Side-chain swaps in a minibinder against a phage tail terminator

The starting design was a helical, 67-residue minibinder that set its second and fourth helices against the tail terminator of an unclassified Caudoviricetes phage.

Target: MSNTADIANIIRQQIGAGVFMSLGARNLRHGSIAALPDAEALPSLTFEATILPMTKSGQRASAARTMRVTVGLNASDYYDIAVTYPQRGDRYGLKDPVIHLSLQDVDCEQLARTLLALDYNGEEVLNPRYV

Starting design: MFEEGYKLYEKFDENNPETVHEFFRHFRFSPGKLIEFFKELAKRDPEKFKKFLKVMIKEIERIESVQ

The predicted pose of the binder on its target:
Amino acid sequence: MSNTADIANIIRQQIGAGVFMSLGARNLRHGSIAALPDAEALPSLTFEATILPMTKSGQRASAARTMRVTVGLNASDYYDIAVTYPQRGDRYGLKDPVIHLSLQDVDCEQLARTLLALDYNGEEVLNPRYV
Amino acid sequence: MFEEGYKLYEKFDENNPETVHEFFRHFRFSPGKLIEFFKELAKRDPEKFKKFLKVMIKEIERIESVQ
């Protein structure tokens, strides 16, 4: 269990500061985390992201939405990614979280790109000419 | 491309780090263009850009801490 911090730091390094800055990330924590109600706990990096969803017309939403991102190292040495937020009106914390995104077996080489697209509405062309 | 960058820069508030995060979101798929834009900002208004860099560095240091 001392290695959950080591694993989380590897995950942080693979994601990169630019991605965290893009997501407005805060409260980076390590742990053995079951990211979804029925999932097994994995050594993970978790953090809060400030996401400004894009409308289908490409305009930004008027309000940021805080979501919890959990990136866990699975037994196959790939990453499972969960992005969740609490259900509205769940004052006692009894309801399962809303799942914004759940991906399994993400390659470490695709991790940063996957996270950069969390608020992508599907209308932007993501191609090399923007690099 | 830089027209939107200048609109974001007009909104920069050294007391609100989200105004710096917006640049990274805007240029998220174009890091080379972000570097070019930073060079333009440094030429146009070095004192404002110095404040911007100070906030940016503080935010990067904050992100490097995993609890």

All structures, and all gains, losses and ties described here, were estimated by computation rather than measured. Residues belong to the binder unless assigned to the target.

H21, F24, E59, I60 and I63 gathered around target M21. R25 formed a salt bridge with target D119, F29 rested on target L116, and V66 and Q67 lay along target residues 28–30. Each step modified the parent, meaning the best design so far, and only improvements were carried forward.

Step 1. I60D replaced a helix 4 isoleucine that touched target M21. If this swap was made, the binder was predicted to bind far worse. No reliable pose emerged, probably because aspartate put a charge where it would lose water without gaining a partner.

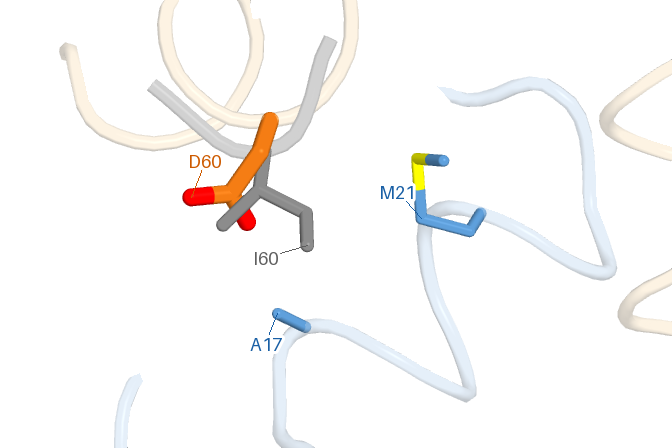
I60D beside target A17 and M21, with the old side chain gray, the new one orange and target residues blue. Each close-up shows one of several predicted models, with close polar atoms joined by dashes; the discussion ignores those that don't recur across predictions.

Step 2. F24W, R25K and F38L changed the ring against target M21 and S22, the bridge to target D119, and a helix 3 position outside the interface. When they were applied, binding was expected to weaken. The complex could not be modelled confidently. Tryptophan may have been too bulky, but no swap was isolated.

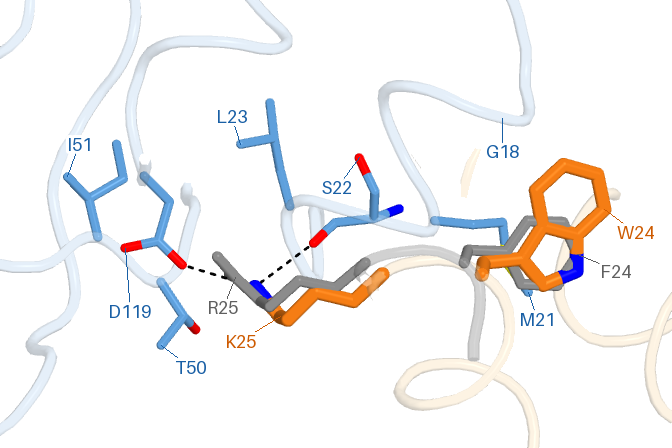
R25K and F24W near target M21, S22, T50 and D119.

Step 3. F24L exchanged that helix 2 ring, which met target M21 and S22, for a smaller hydrophobic group. The predicted effect on target engagement was a large reduction. The binder's placement became uncertain, suggesting that leucine could not replace the broad, flat face of phenylalanine.

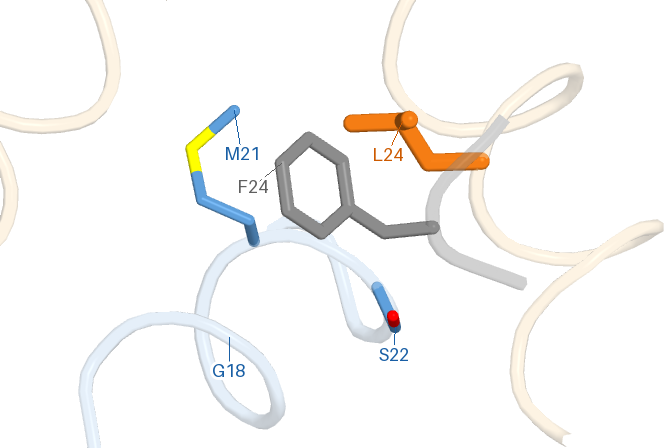
F24L with target G18, M21 and S22.

Step 4. M1F altered the first residue, which had no lasting target contact. This swap weakened predicted binding. F1 also made no lasting contact, while R28 gained a hydrogen bond to the backbone of target L116 and approached the like-charged target R60. These indirect changes did not clearly explain the loss.

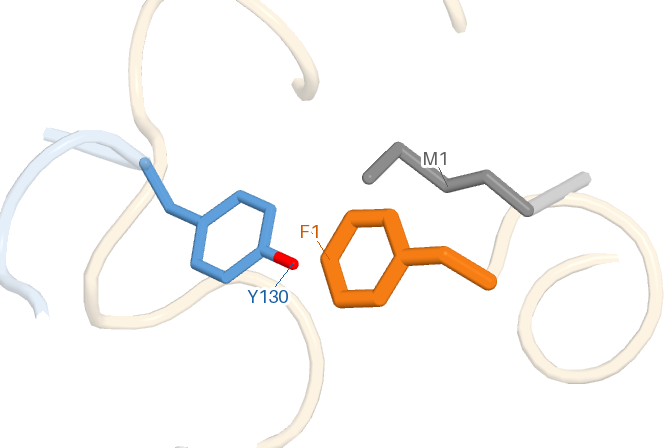
M1F with target Y130.

Step 5. F24Q put an amide in place of the ring touching target M21 and S22. With this swap, the binder was expected to bind far worse. No dependable pose was found, consistent with a polar group being a poor cover for methionine.

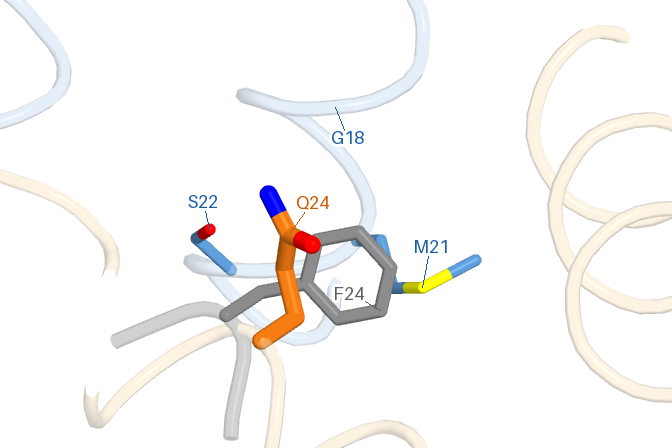
F24Q with target G18, M21 and S22.

Step 6. R28H, F29L, S30P and I63L came together. R28 had grazed target S22, L116 and D119, F29 had met target L116, S30 had brushed target V131, and I63 had touched target F20 and M21. Once they were applied, modelled binding weakened sharply. The pose was unresolved. Proline may have distorted the loop, although any of the swaps could have contributed.

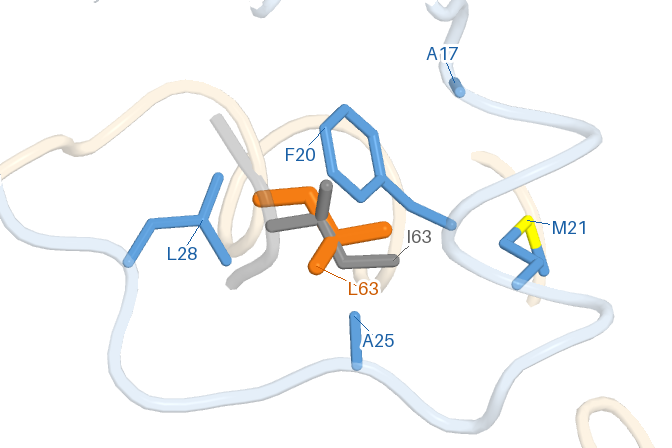
I63L among target A17, F20, M21 and L28.

Step 7. E22K, F24H, R28I and Q67Y changed a noncontacting glutamate, the ring on target M21, an arginine skimming target L116, and the terminal residue whose backbone paired with target L28. Their computed effect on engagement was a large reduction. No trustworthy contacts could be assigned, but losing F24 was a plausible cause, given steps 3 and 5.

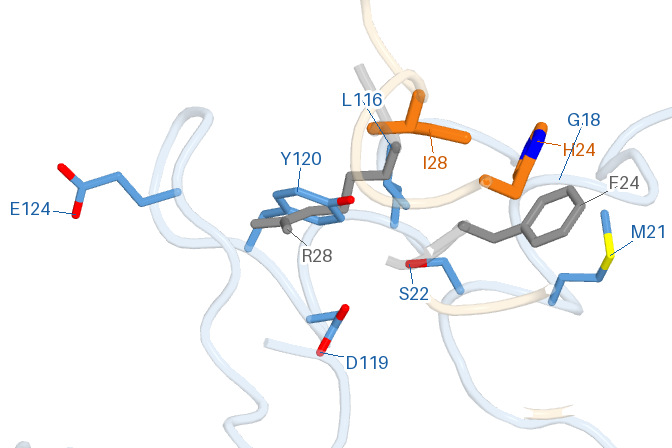
R28I and F24H near target M21, S22, L116 and D119.

Step 8. I60L moved the branch point of a side chain touching target M21. This swap strengthened predicted binding, and the design became the parent. L60 still met target M21, while I63 traded that contact for target L28 and R62 lost its hydrogen bond to the backbone of target A25. Leucine, nonpolar unlike aspartate and more helix-favoring than isoleucine, may have seated helix 4 better.

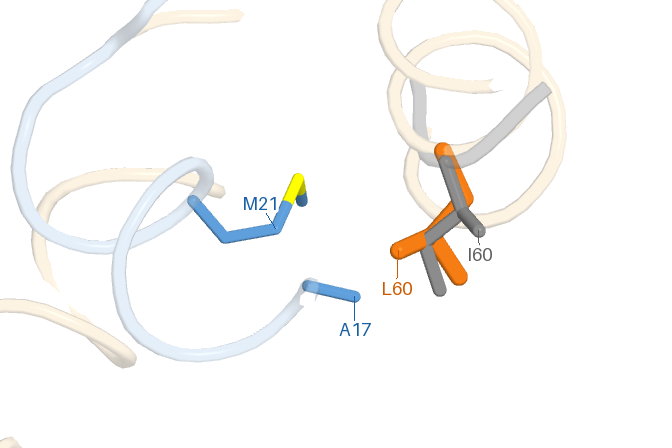
I60L beside target A17 and M21.

Step 9. E59P replaced a helix 4 glutamate lying against target M21. If proline was introduced, the binder was predicted to bind worse. The pose shifted, leaving P59 only grazing target A25, R26 and L28, while H21 lost its packing with target M21 and I63 with target A17 and F20. Proline lacks a backbone amide hydrogen and probably disturbed the helix.

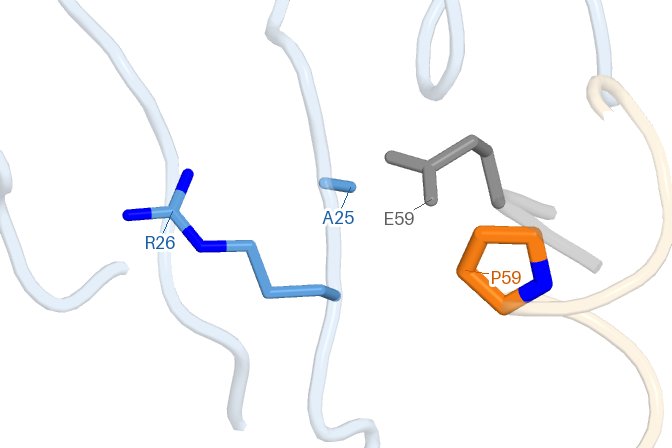
E59P near target A25 and R26, with the old binder laid onto the new pose.

Step 10. I63V shortened a side chain touching target A17, F20 and L28. When it was applied, binding was expected to persist about unchanged, so the parent stayed. V63 retained target A17 and F20, suggesting that the extra carbon was dispensable.

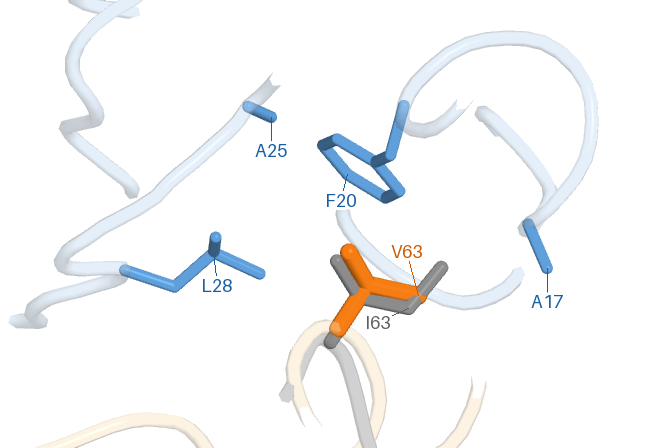
I63V among target A17, F20, A25 and L28.

Step 11. R28H and S30Y accompanied I63V. In this parent, R28 hydrogen-bonded to the backbone of target L116 and formed salt bridges with target D119 and E124, though near target R60; S30 had no persistent contact. The predicted effect was reduced engagement. H28 kept only packing against target L116, and Y30 brushed target L126. Losing arginine's polar contacts was a possible cause, since I63V alone had been neutral.

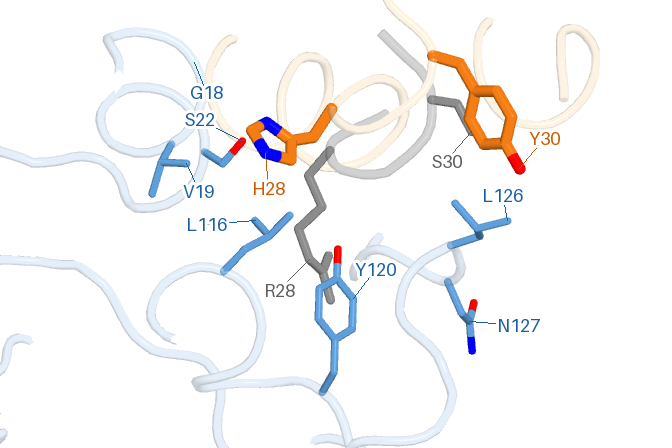
R28H and S30Y near target S22, L116, Y120 and L126.

Step 12. E18K, F29Y, R62E and I63V were combined. E18 had grazed target T50, F29 had met target L116 and Y120, R62 had sat near target R26, and I63 had touched target A17, F20 and L28. These swaps strengthened predicted binding, and all entered the parent. K18 remained peripheral, Y29 touched target L116 and V125, and V63 met target F20, A25 and L28. R62E plausibly relieved repulsion from target R26, although it was not tested alone.

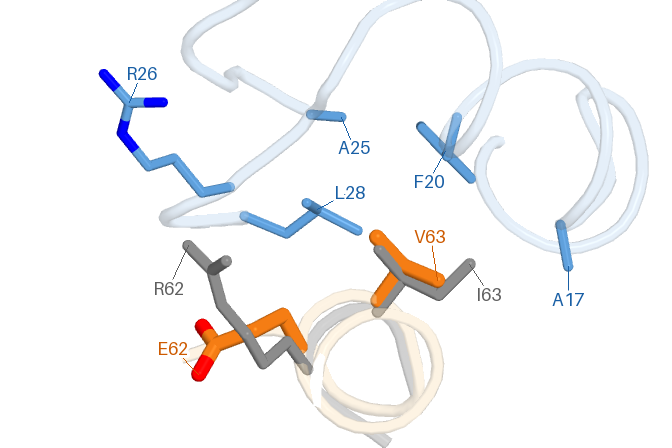
I63V and R62E near target F20, A25, R26 and L28.

Step 13. F24Y added a hydroxyl to the ring against target M21 and S22. With this swap, the binder was predicted to bind far worse. Y24 kept both partners, and R28 lost its packing with target L116, so the contacts hardly explained so large a drop. The hydroxyl may have been costly to bury.

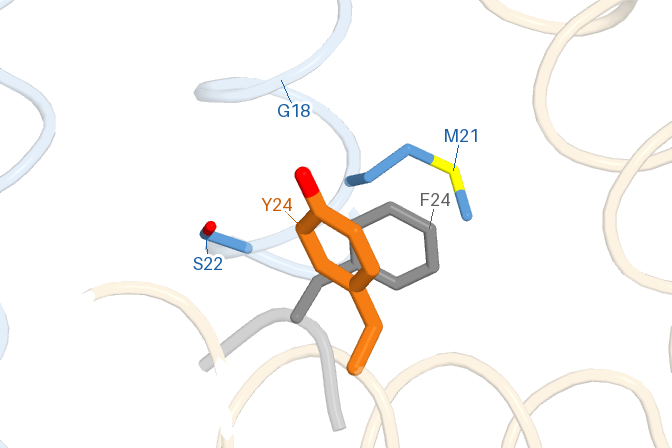
F24Y with target G18, M21 and S22.

Step 14. G5A and E22A changed residues without stable target contacts, while R25K replaced an arginine bonded to target D119 and the backbones of target S22 and T50. When they were applied, binding was expected to strengthen, and this design became the parent. K25 kept those bonds and added packing against target S22 and V125, although H21 lost its hydrogen bond to target M21. Both alanines brushed target L126 and may have stabilized their helices, but the contributions were not separated.

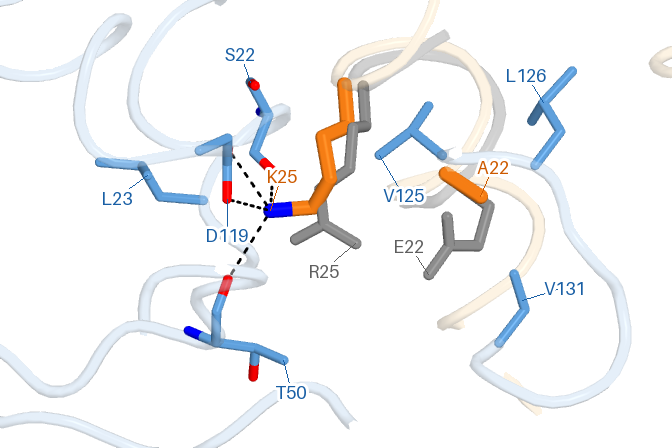
R25K and E22A near target S22, T50, D119 and L126.

Step 15. F23I and E61K altered positions off the interface, and S65N one that lightly touched target L28. Predicted engagement was comparable to that of the parent, which was retained. I23 and K61 made no lasting contacts and N65 stayed marginal, which probably explained the tolerance, although F24 lost contact with target S22 and H26 with target L126.

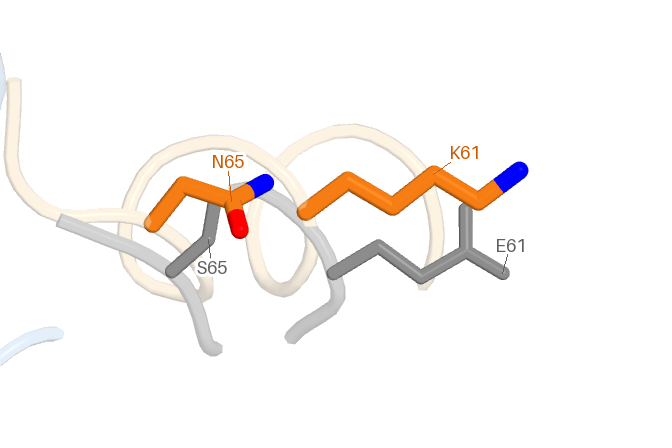
S65N and E61K, with no target residue close enough to be drawn.

Step 16. L8F, F24L, E59M and V66I came together. L8 had touched target L126 and V131, F24 and E59 had flanked target M21, and V66 had lain among target R12, L45 and residues 28–30. These swaps greatly weakened predicted binding. I66 additionally reached target A8 and N9, but F8 made only glancing contact, L24 missed target S22, and M59 lacked the glutamate's salt bridge to target R26. F24L, unfavorable alone earlier, probably contributed.

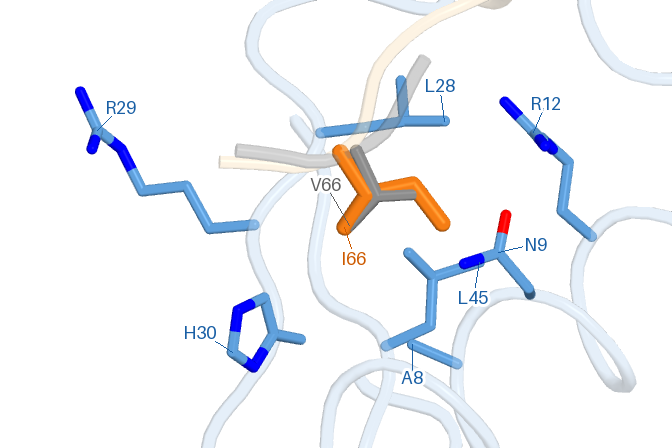
V66I among target A8, N9, R12, H30 and L45.

Step 17. A22M and F23M changed residues with little or no target contact, R28E one engaging target L116 and the backbone of target Y120, and L60Y one against target M21. If these were made, the binder was expected to bind far worse. Neither methionine held a contact, E28 lost the hydrogen bond, and Y60 met target A17 instead. Negative charge near target D119 or excess bulk at position 60 could have been responsible.

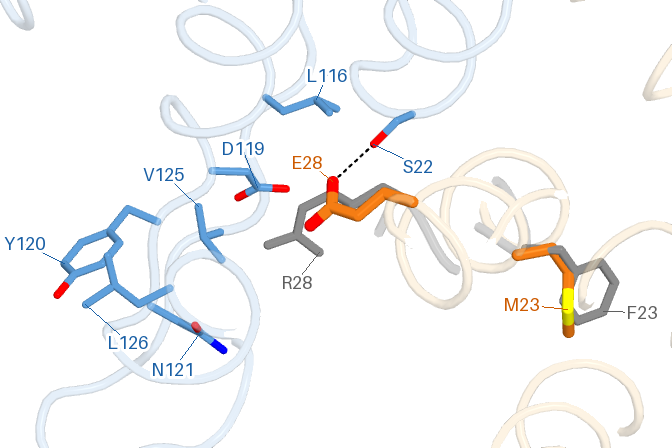
R28E and F23M near target L116, D119, Y120 and L126.

Step 18. F23W, F24T and E59L replaced a noncontacting ring, the ring on target M21 and S22, and the glutamate paired with target R26. When they were applied, computed binding weakened greatly. W23 grazed target L126, T24 hydrogen-bonded to the backbone of target M21, and L59 touched that methionine but formed no salt bridge. The new hydrogen bond apparently could not offset the combined losses.

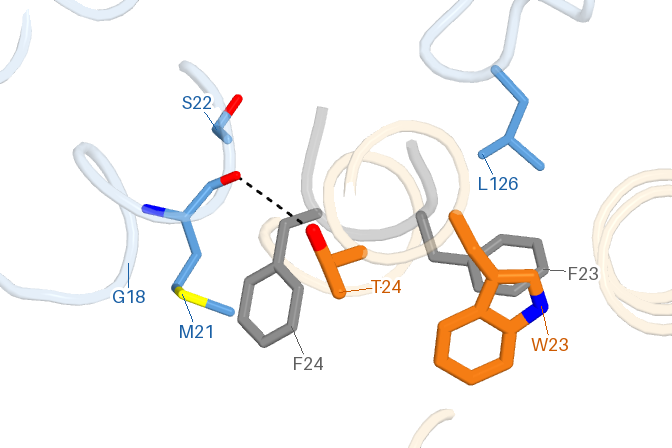
F24T and F23W near target M21, S22 and L126.

The best design came from step 14 and carried G5A, E18K, E22A, R25K, F29Y, I60L, R62E and I63V. It was predicted to bind far better than the starting design, with a confidently modelled interface.

Final design: MFEEAYKLYEKFDENNPKTVHAFFKHFRYSPGKLIEFFKELAKRDPEKFKKFLKVMIKELEEVESVQ

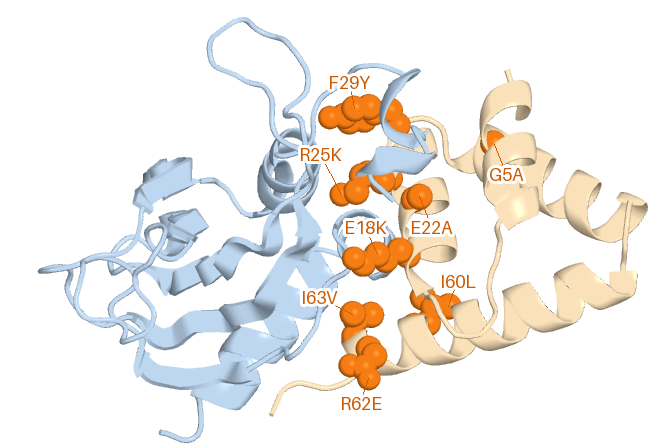
The final complex, with the target pale blue, the binder pale orange and side chains that differ from the start as orange spheres.

Overall, the predictions favored a close, largely nonpolar fit around target M21, formed by H21, F24, E59 and L60. Phenylalanine was preferred at position 24, where every design with a replacement fared worse, and leucine at 60. Position 63 accepted valine or isoleucine against target F20, while V66 and the Q67 backbone held target residues 28–30. Around this core, the favored design placed K25 against target D119, E59 and E62 against target R26, R28 and Y29 against target L116, and L8 and H26 against target L126, though these roles were not individually established. The predictions argued against smaller or more polar residues at 24, aspartate at 60, proline at 59 and, less certainly, replacing R28.